# Designing a minibinder for a KTSC domain-containing protein

The target is a KTSC domain-containing protein from Clostridia.

Target sequence: MNILTSPVHTSPNPTPIQAINWKSNSLTITCHSGKVIEFCPVSFFEYMEISKAITLNEVLMYNPLLINRIK

Starting binder sequence: MARLRRWIRRLARRMRRVAPDFRLELVSARRTRTVLRVSAEGDEIPITIRDPNGNEPDDDDLDIAYAALRAYILARRARRRAAQ

Co-folded model of the target and the binder:
């Protein structure tokens, strides 16, 4: 069975987090609501770990099965 | 104010599944800026929530704060393991 080249995004899934930013030991997370959550201080190591965890969590928690709903 | 304190309680309750000693204290609340203090696992860190429109946080904001705080705790744990 060939897989068509169009993974159907019939249900767009905006992530709840719009942006993650880090500068000068300050981590900011911008929400789709326009709110900004700031953590300070956050080291660069912690920022890298936080970014990885948030990205993975968004994929698994918010959209893990949408592709499977087609079949 | 009562809605904000309820939101804080809900977030703290959910976060105690991640870190049982997790505490979330309201430090100040202005219309566009809320400052909370997070305490967990021997650490304290201020968190600032800004909203230029002055809207109180909703359920989606709670999910984001939970994900961010969980990630922060996991990052702190990883840092401690690397330092041993």
């Amino acid at each position: 069975m060939n897989i068509l080249t169009s993974p159907v995004h019939t249900s767009p899934n905006p992530t709840p987090i719009q942006a993650i930013n880090w500068k000068s030991n300050s981590l900011t997370i911008t929400c789709h609501s326009g709110k900004v959550i700031e953590f300070c201080p956050v080291s660069f190591f912690e920022y890298m770990e936080i970014s990885k965890a948030i990205t993975l969590n968004e994929v698994l928690m918010y959209n893990p099965l949408l592709i499977n709903r087609i079949k | 104010m009562a809605r904000l304190r309820r939101w804080i309680r809900r977030l703290a309750r959910r976060m105690r599944r991640v870190a049982p000693d997790f505490r979330l204290e309201l430090v100040s609340a202005r219309r566009t800026r809320t400052v909370l203090r997070v305490s967990a696992e021997g650490d304290e860190i201020p968190i600032t929530i800004r909203d230029p429109n002055g809207n109180e946080p909703d359920d989606d904001d709670l999910d984001i704060a939970y994900a961010a705080l969980r990630a922060y705790i996991l990052a702190r744990r990883a840092r401690r393991r690397a330092a041993q």

Every structure and every change in binding described here is a prediction, not a measurement.

## The helices and the pairing strand

What does M15L do in the binder's first helix? M15 has no lasting contact with the target. The mutation is predicted to be neutral, so the starting design remains the incumbent, the best design so far. Leucine makes no steady contact either, which probably explains the result.

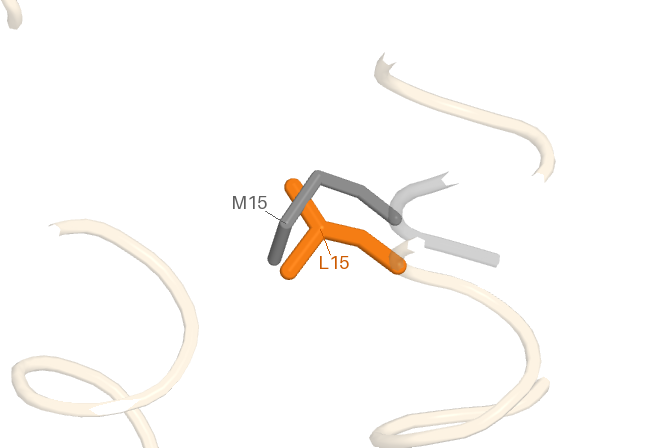
M15L, with the old side chain in gray and the new in orange; target residues, blue in other close-ups, are too distant to appear. Here and below, any dashes link polar atoms that lie close in one sampled model; the text goes by what most predictions agree on, which may be fewer bonds.

How does Y72W fare in the second helix? The tyrosine rests against target I50. Computed binding goes up, and W72 joins the incumbent. Tryptophan meets the same residue, and its broader ring may cover this hydrophobic spot more fully.

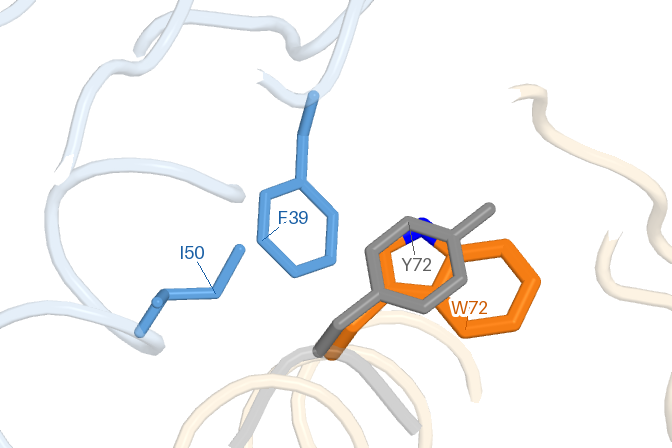
Y72W beside target F39 and I50.

What follows from I45F/R76P? In the binder's third strand, I45 lies against target F39, C40 and P41, while R76 in the second helix forms a salt bridge with target E46. The pair is predicted to be deleterious and is dropped. Binder F45 only grazes target P41, P76 has no stable partner, and binder A75 loses target E46. Proline removes a charge and may distort the helix, and the ring may fit poorly, but this step cannot separate their effects.

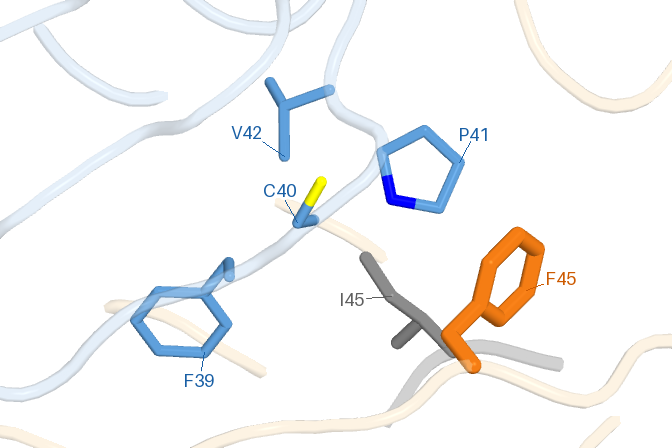
I45F with target F39, C40, P41 and V42.

Does T48H/P52N change anything? T48 pairs with target E38 through a backbone hydrogen bond, and loop residue P52 brushes target G34. Computed binding holds level, and neither mutation is kept. H48 retains the bond, as a backbone interaction allows, and N52 has no steady contact. Elsewhere, binder R79 gains a hydrogen bond to target S43, while binder I49 loses its packing against target I37.

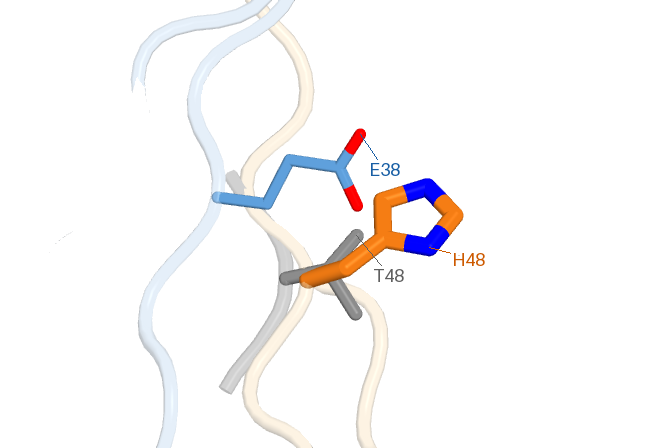
T48H opposite target E38.

What about R79H, late in the second helix? In the incumbent, R79 only skims target S43 and F45. The step is predicted to be neutral, so arginine stays. Histidine settles against target F45, apparently without adding much.

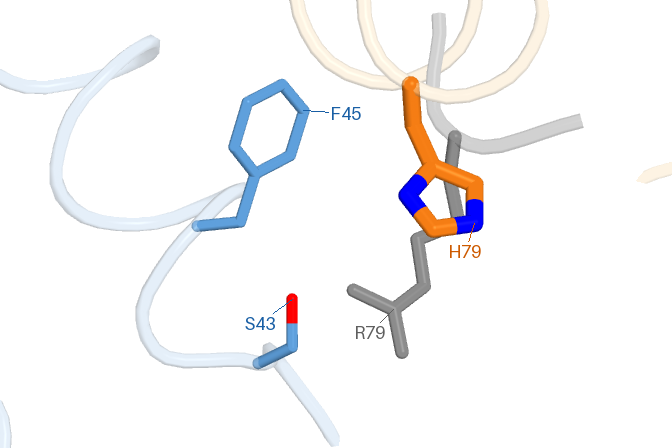
R79H near target S43 and F45.

## Around target K35 and the adjoining strand

How does the design respond to P57K/D61E? Binder P57 lightly touches target K35, while D61 packs against that lysine and forms a salt bridge with it. There is no predicted gain or loss, and the incumbent stands. E61 preserves both interactions, suggesting that either acid serves, and K57 remains marginal. Binder D58 gains a salt bridge to target K35, binder I64 trades target C31 for I37, and binder R79 hydrogen-bonds to target S43.

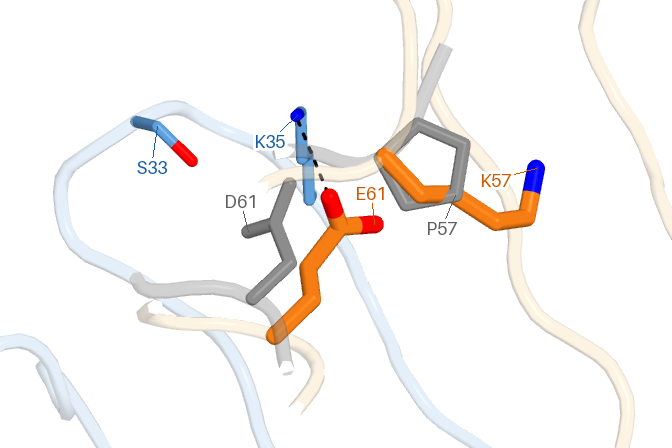
P57K/D61E with target S33 and K35.

Does N55S matter in the binder's loop? N55 makes only glancing contact with target K35. Computed binding is about the same, and the mutation is set aside. Serine does hydrogen-bond to the lysine, but such a bond may do little more than replace one with water.

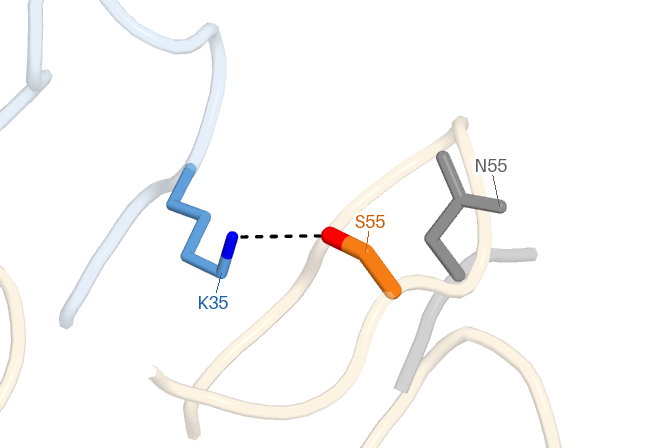
N55S next to target K35.

What happens with P46T in the third strand? The proline sits loosely by target E38, F39 and C40. The result is a predicted gain, and T46 is carried forward. It forms a backbone hydrogen bond with target C40, although binder I64 loses contact with target C31. Proline lacks the amide hydrogen that strands use for pairing, so replacing it plausibly extends the sheet between the proteins.

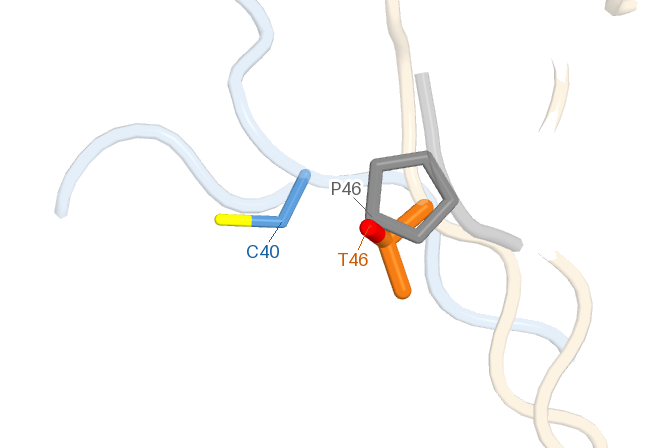
P46T opposite target C40.

What does T48I do further along the strand? The threonine is bonded to target E38 through its backbone. The mutation is expected neither to help nor to hurt, and is not kept. Isoleucine holds that bond and also packs against E38. Together with the earlier histidine, this suggests that the backbone matters more here than the side chain.

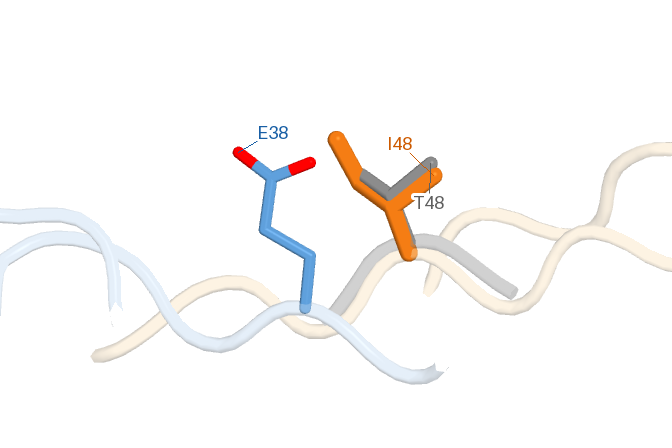
T48I alongside target E38.

## The helical face and the nearby loop

What comes of A71Y in the second helix? The alanine lies against target I50. Computed binding hardly moves, so A71 remains. Tyrosine keeps that contact, reaches target A53 and hydrogen-bonds to target N57, while binder R50 gains packing against target V36. The added contacts do not explain the flat outcome.

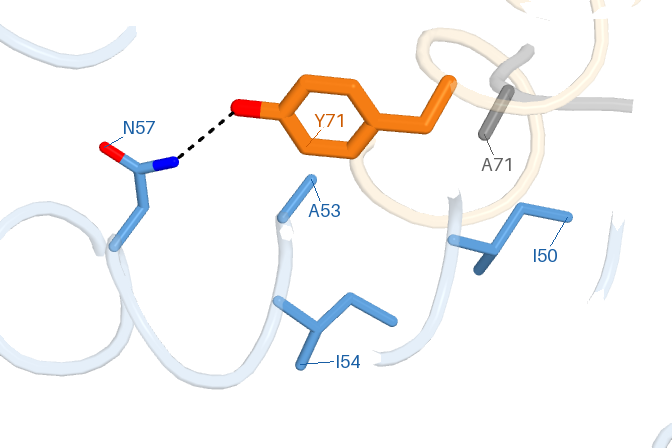
A71Y among target I50, A53, I54 and N57.

How does the charge reversal E56K play out? Binder E56, in the loop, has a backbone hydrogen bond to target K35. The step is predicted to be neutral and leaves the incumbent unchanged. K56 scarcely reaches the target lysine, so the bond and the acidic side chain both seem dispensable.

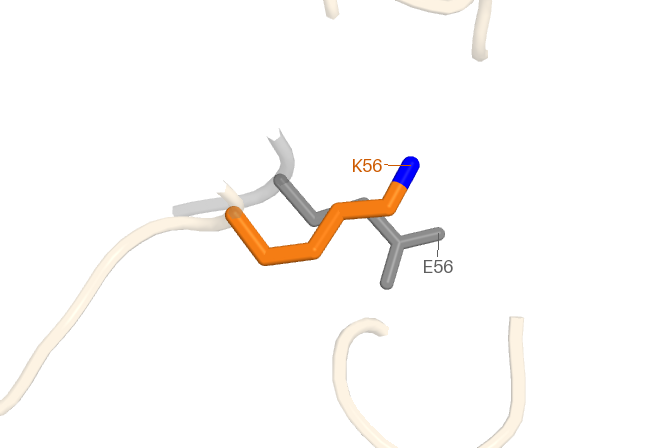
E56K, with no target residue near enough to be shown.

What is the effect of V38A/A67V? Binder V38, in the second strand, has no steady target contact, and A67 in the second helix just reaches target I54. The pair is predicted to be beneficial, and both mutations enter the incumbent. A38 stays out of contact, whereas V67 nestles against target A53, I54 and N57. Binder W72 and A75 gain packing against target E46 and F45 respectively, and binder I45 loses target C40. Valine filling spare room is a plausible reason, but neither mutation is tested alone.

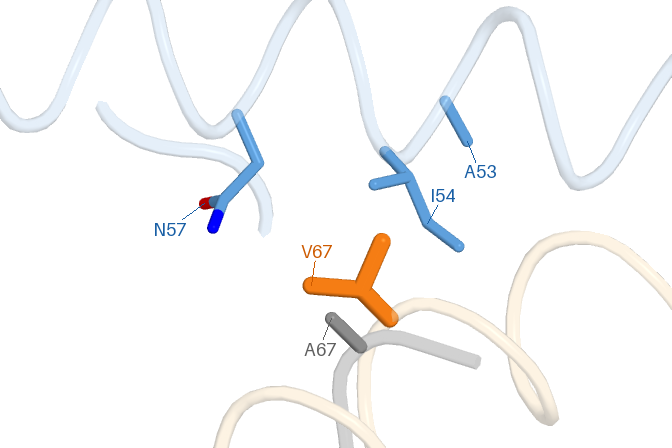
A67V with target A53, I54 and N57.

And A75F, on the same helix? The alanine packs against target F45, E46 and E49. Computed binding goes down, so A75 is retained. Phenylalanine touches the same residues, but binder W72 loses target E46 and binder R79 loses target F45. The ring may wedge apart surfaces that a methyl group lets meet.

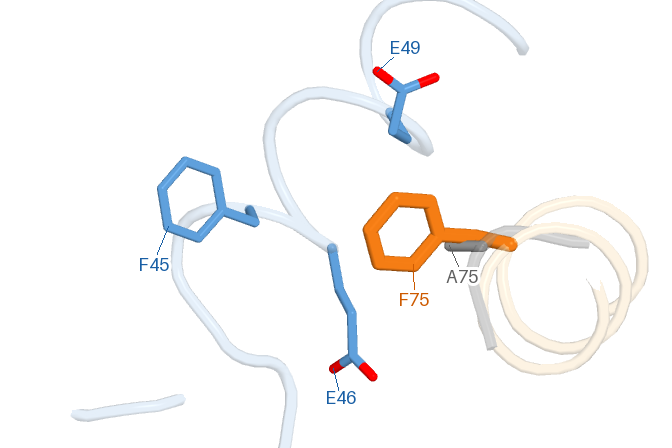
A75F facing target F45, E46 and E49.

## The patch around target I37 and F39

What does I47H bring to the third strand? I47 leans on target F39. Predicted binding is essentially unchanged, and isoleucine stays. Histidine also rests on F39, which may be why it is tolerated. Binder P52 gains contact with target G34, while binder I49 and I64 lose target I37 and I29 respectively.

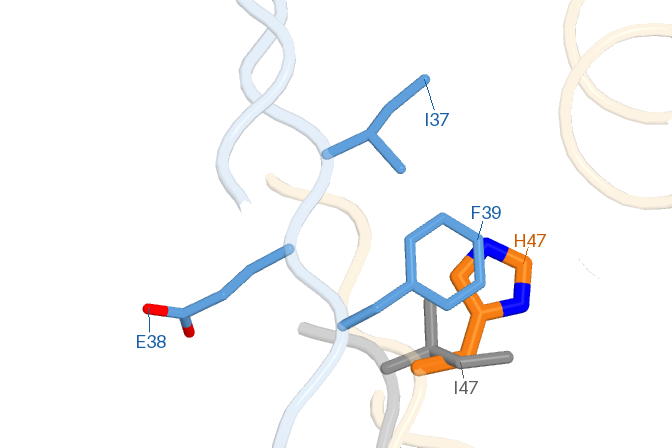
I47H with target I37, E38 and F39.

Where does I49E/N55V lead? Binder I49 packs against target I37, and N55 grazes target K35. The outcome is a large predicted loss, and the pair is discarded. Binder E49 has no lasting contact, while V55 still grazes the lysine. Binder D51 and A75 lose packing against target K35 and F45 respectively, although W72 regains target I50 and R79 forms a salt bridge with target E46. Placing a charge at a hydrophobic site is the likelier cause, since position 55 tolerates serine, but valine may contribute.

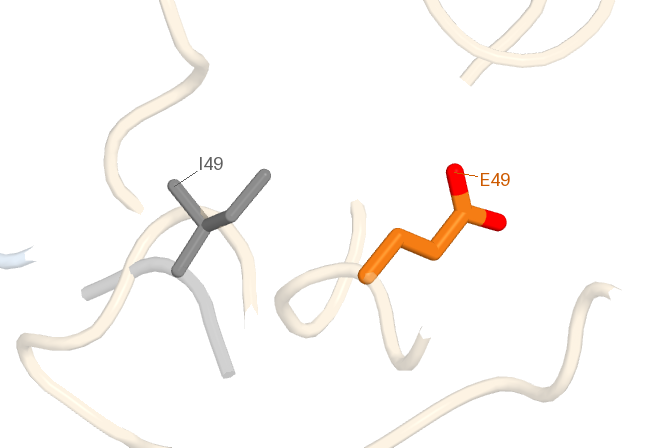
I49E, with the old binder overlaid on the new pose and no target residue close enough to draw.

How does N55Q/A68L compare with the incumbent? N55 is at the fringe of target K35, and A68 in the second helix sits against target F39. The pair is expected to hurt and is not adopted. Q55 remains peripheral, while L68 reaches target I29, F39 and I54. Binder I45 regains target C40, but binder I64 loses target I29 and I37, and V67 loses target A53. Leucine may crowd out its neighbours, though its effect cannot be separated from that of glutamine.

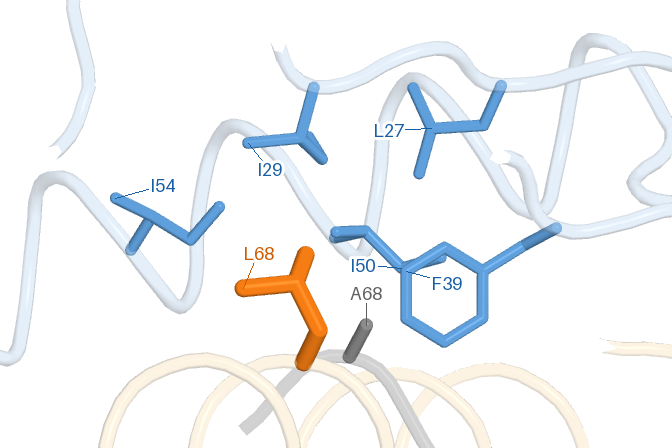
A68L amid target L27, I29, F39, I50 and I54.

## The whole interface

The best design carries V38A/P46T/A67V/Y72W. It shows a large predicted gain over the start, and its interface is modelled with confidence.

Final binder sequence: MARLRRWIRRLARRMRRVAPDFRLELVSARRTRTVLRASAEGDEITITIRDPNGNEPDDDDLDIAYVALRAWILARRARRRAAQ

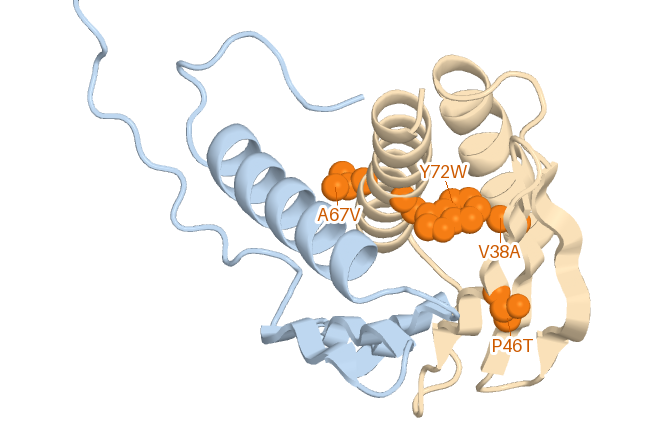
The final complex, with the target in pale blue, the binder in pale orange and the side chains that differ from the start as orange spheres.

The predictions favor a binder strand whose positions 46, 48 and 50 pair with the backbone of target C40, E38 and V36. Position 46 does better with threonine than proline, while 48 accepts varied side chains. Isoleucines at binder 45, 47 and 49 cover target F39 and I37, with histidine tolerated at 47. Acidic residues at binder 51 and 61 meet target K35, and further polar contacts to that lysine bring no computed benefit.

On the second helix, the predictions favor side chains sized to the available room: tryptophan at 72, valine at 67 (tested only with V38A), and alanine at 75 and probably 68. Binder I64 covers target I17, I29 and I37, and R76 supplies a salt bridge to target E46. The clearest thing to avoid is a bulky ring at binder 75. Paired mutations also argue, less directly, against an acid at 49, larger side chains at 45 and 68, and proline at 76.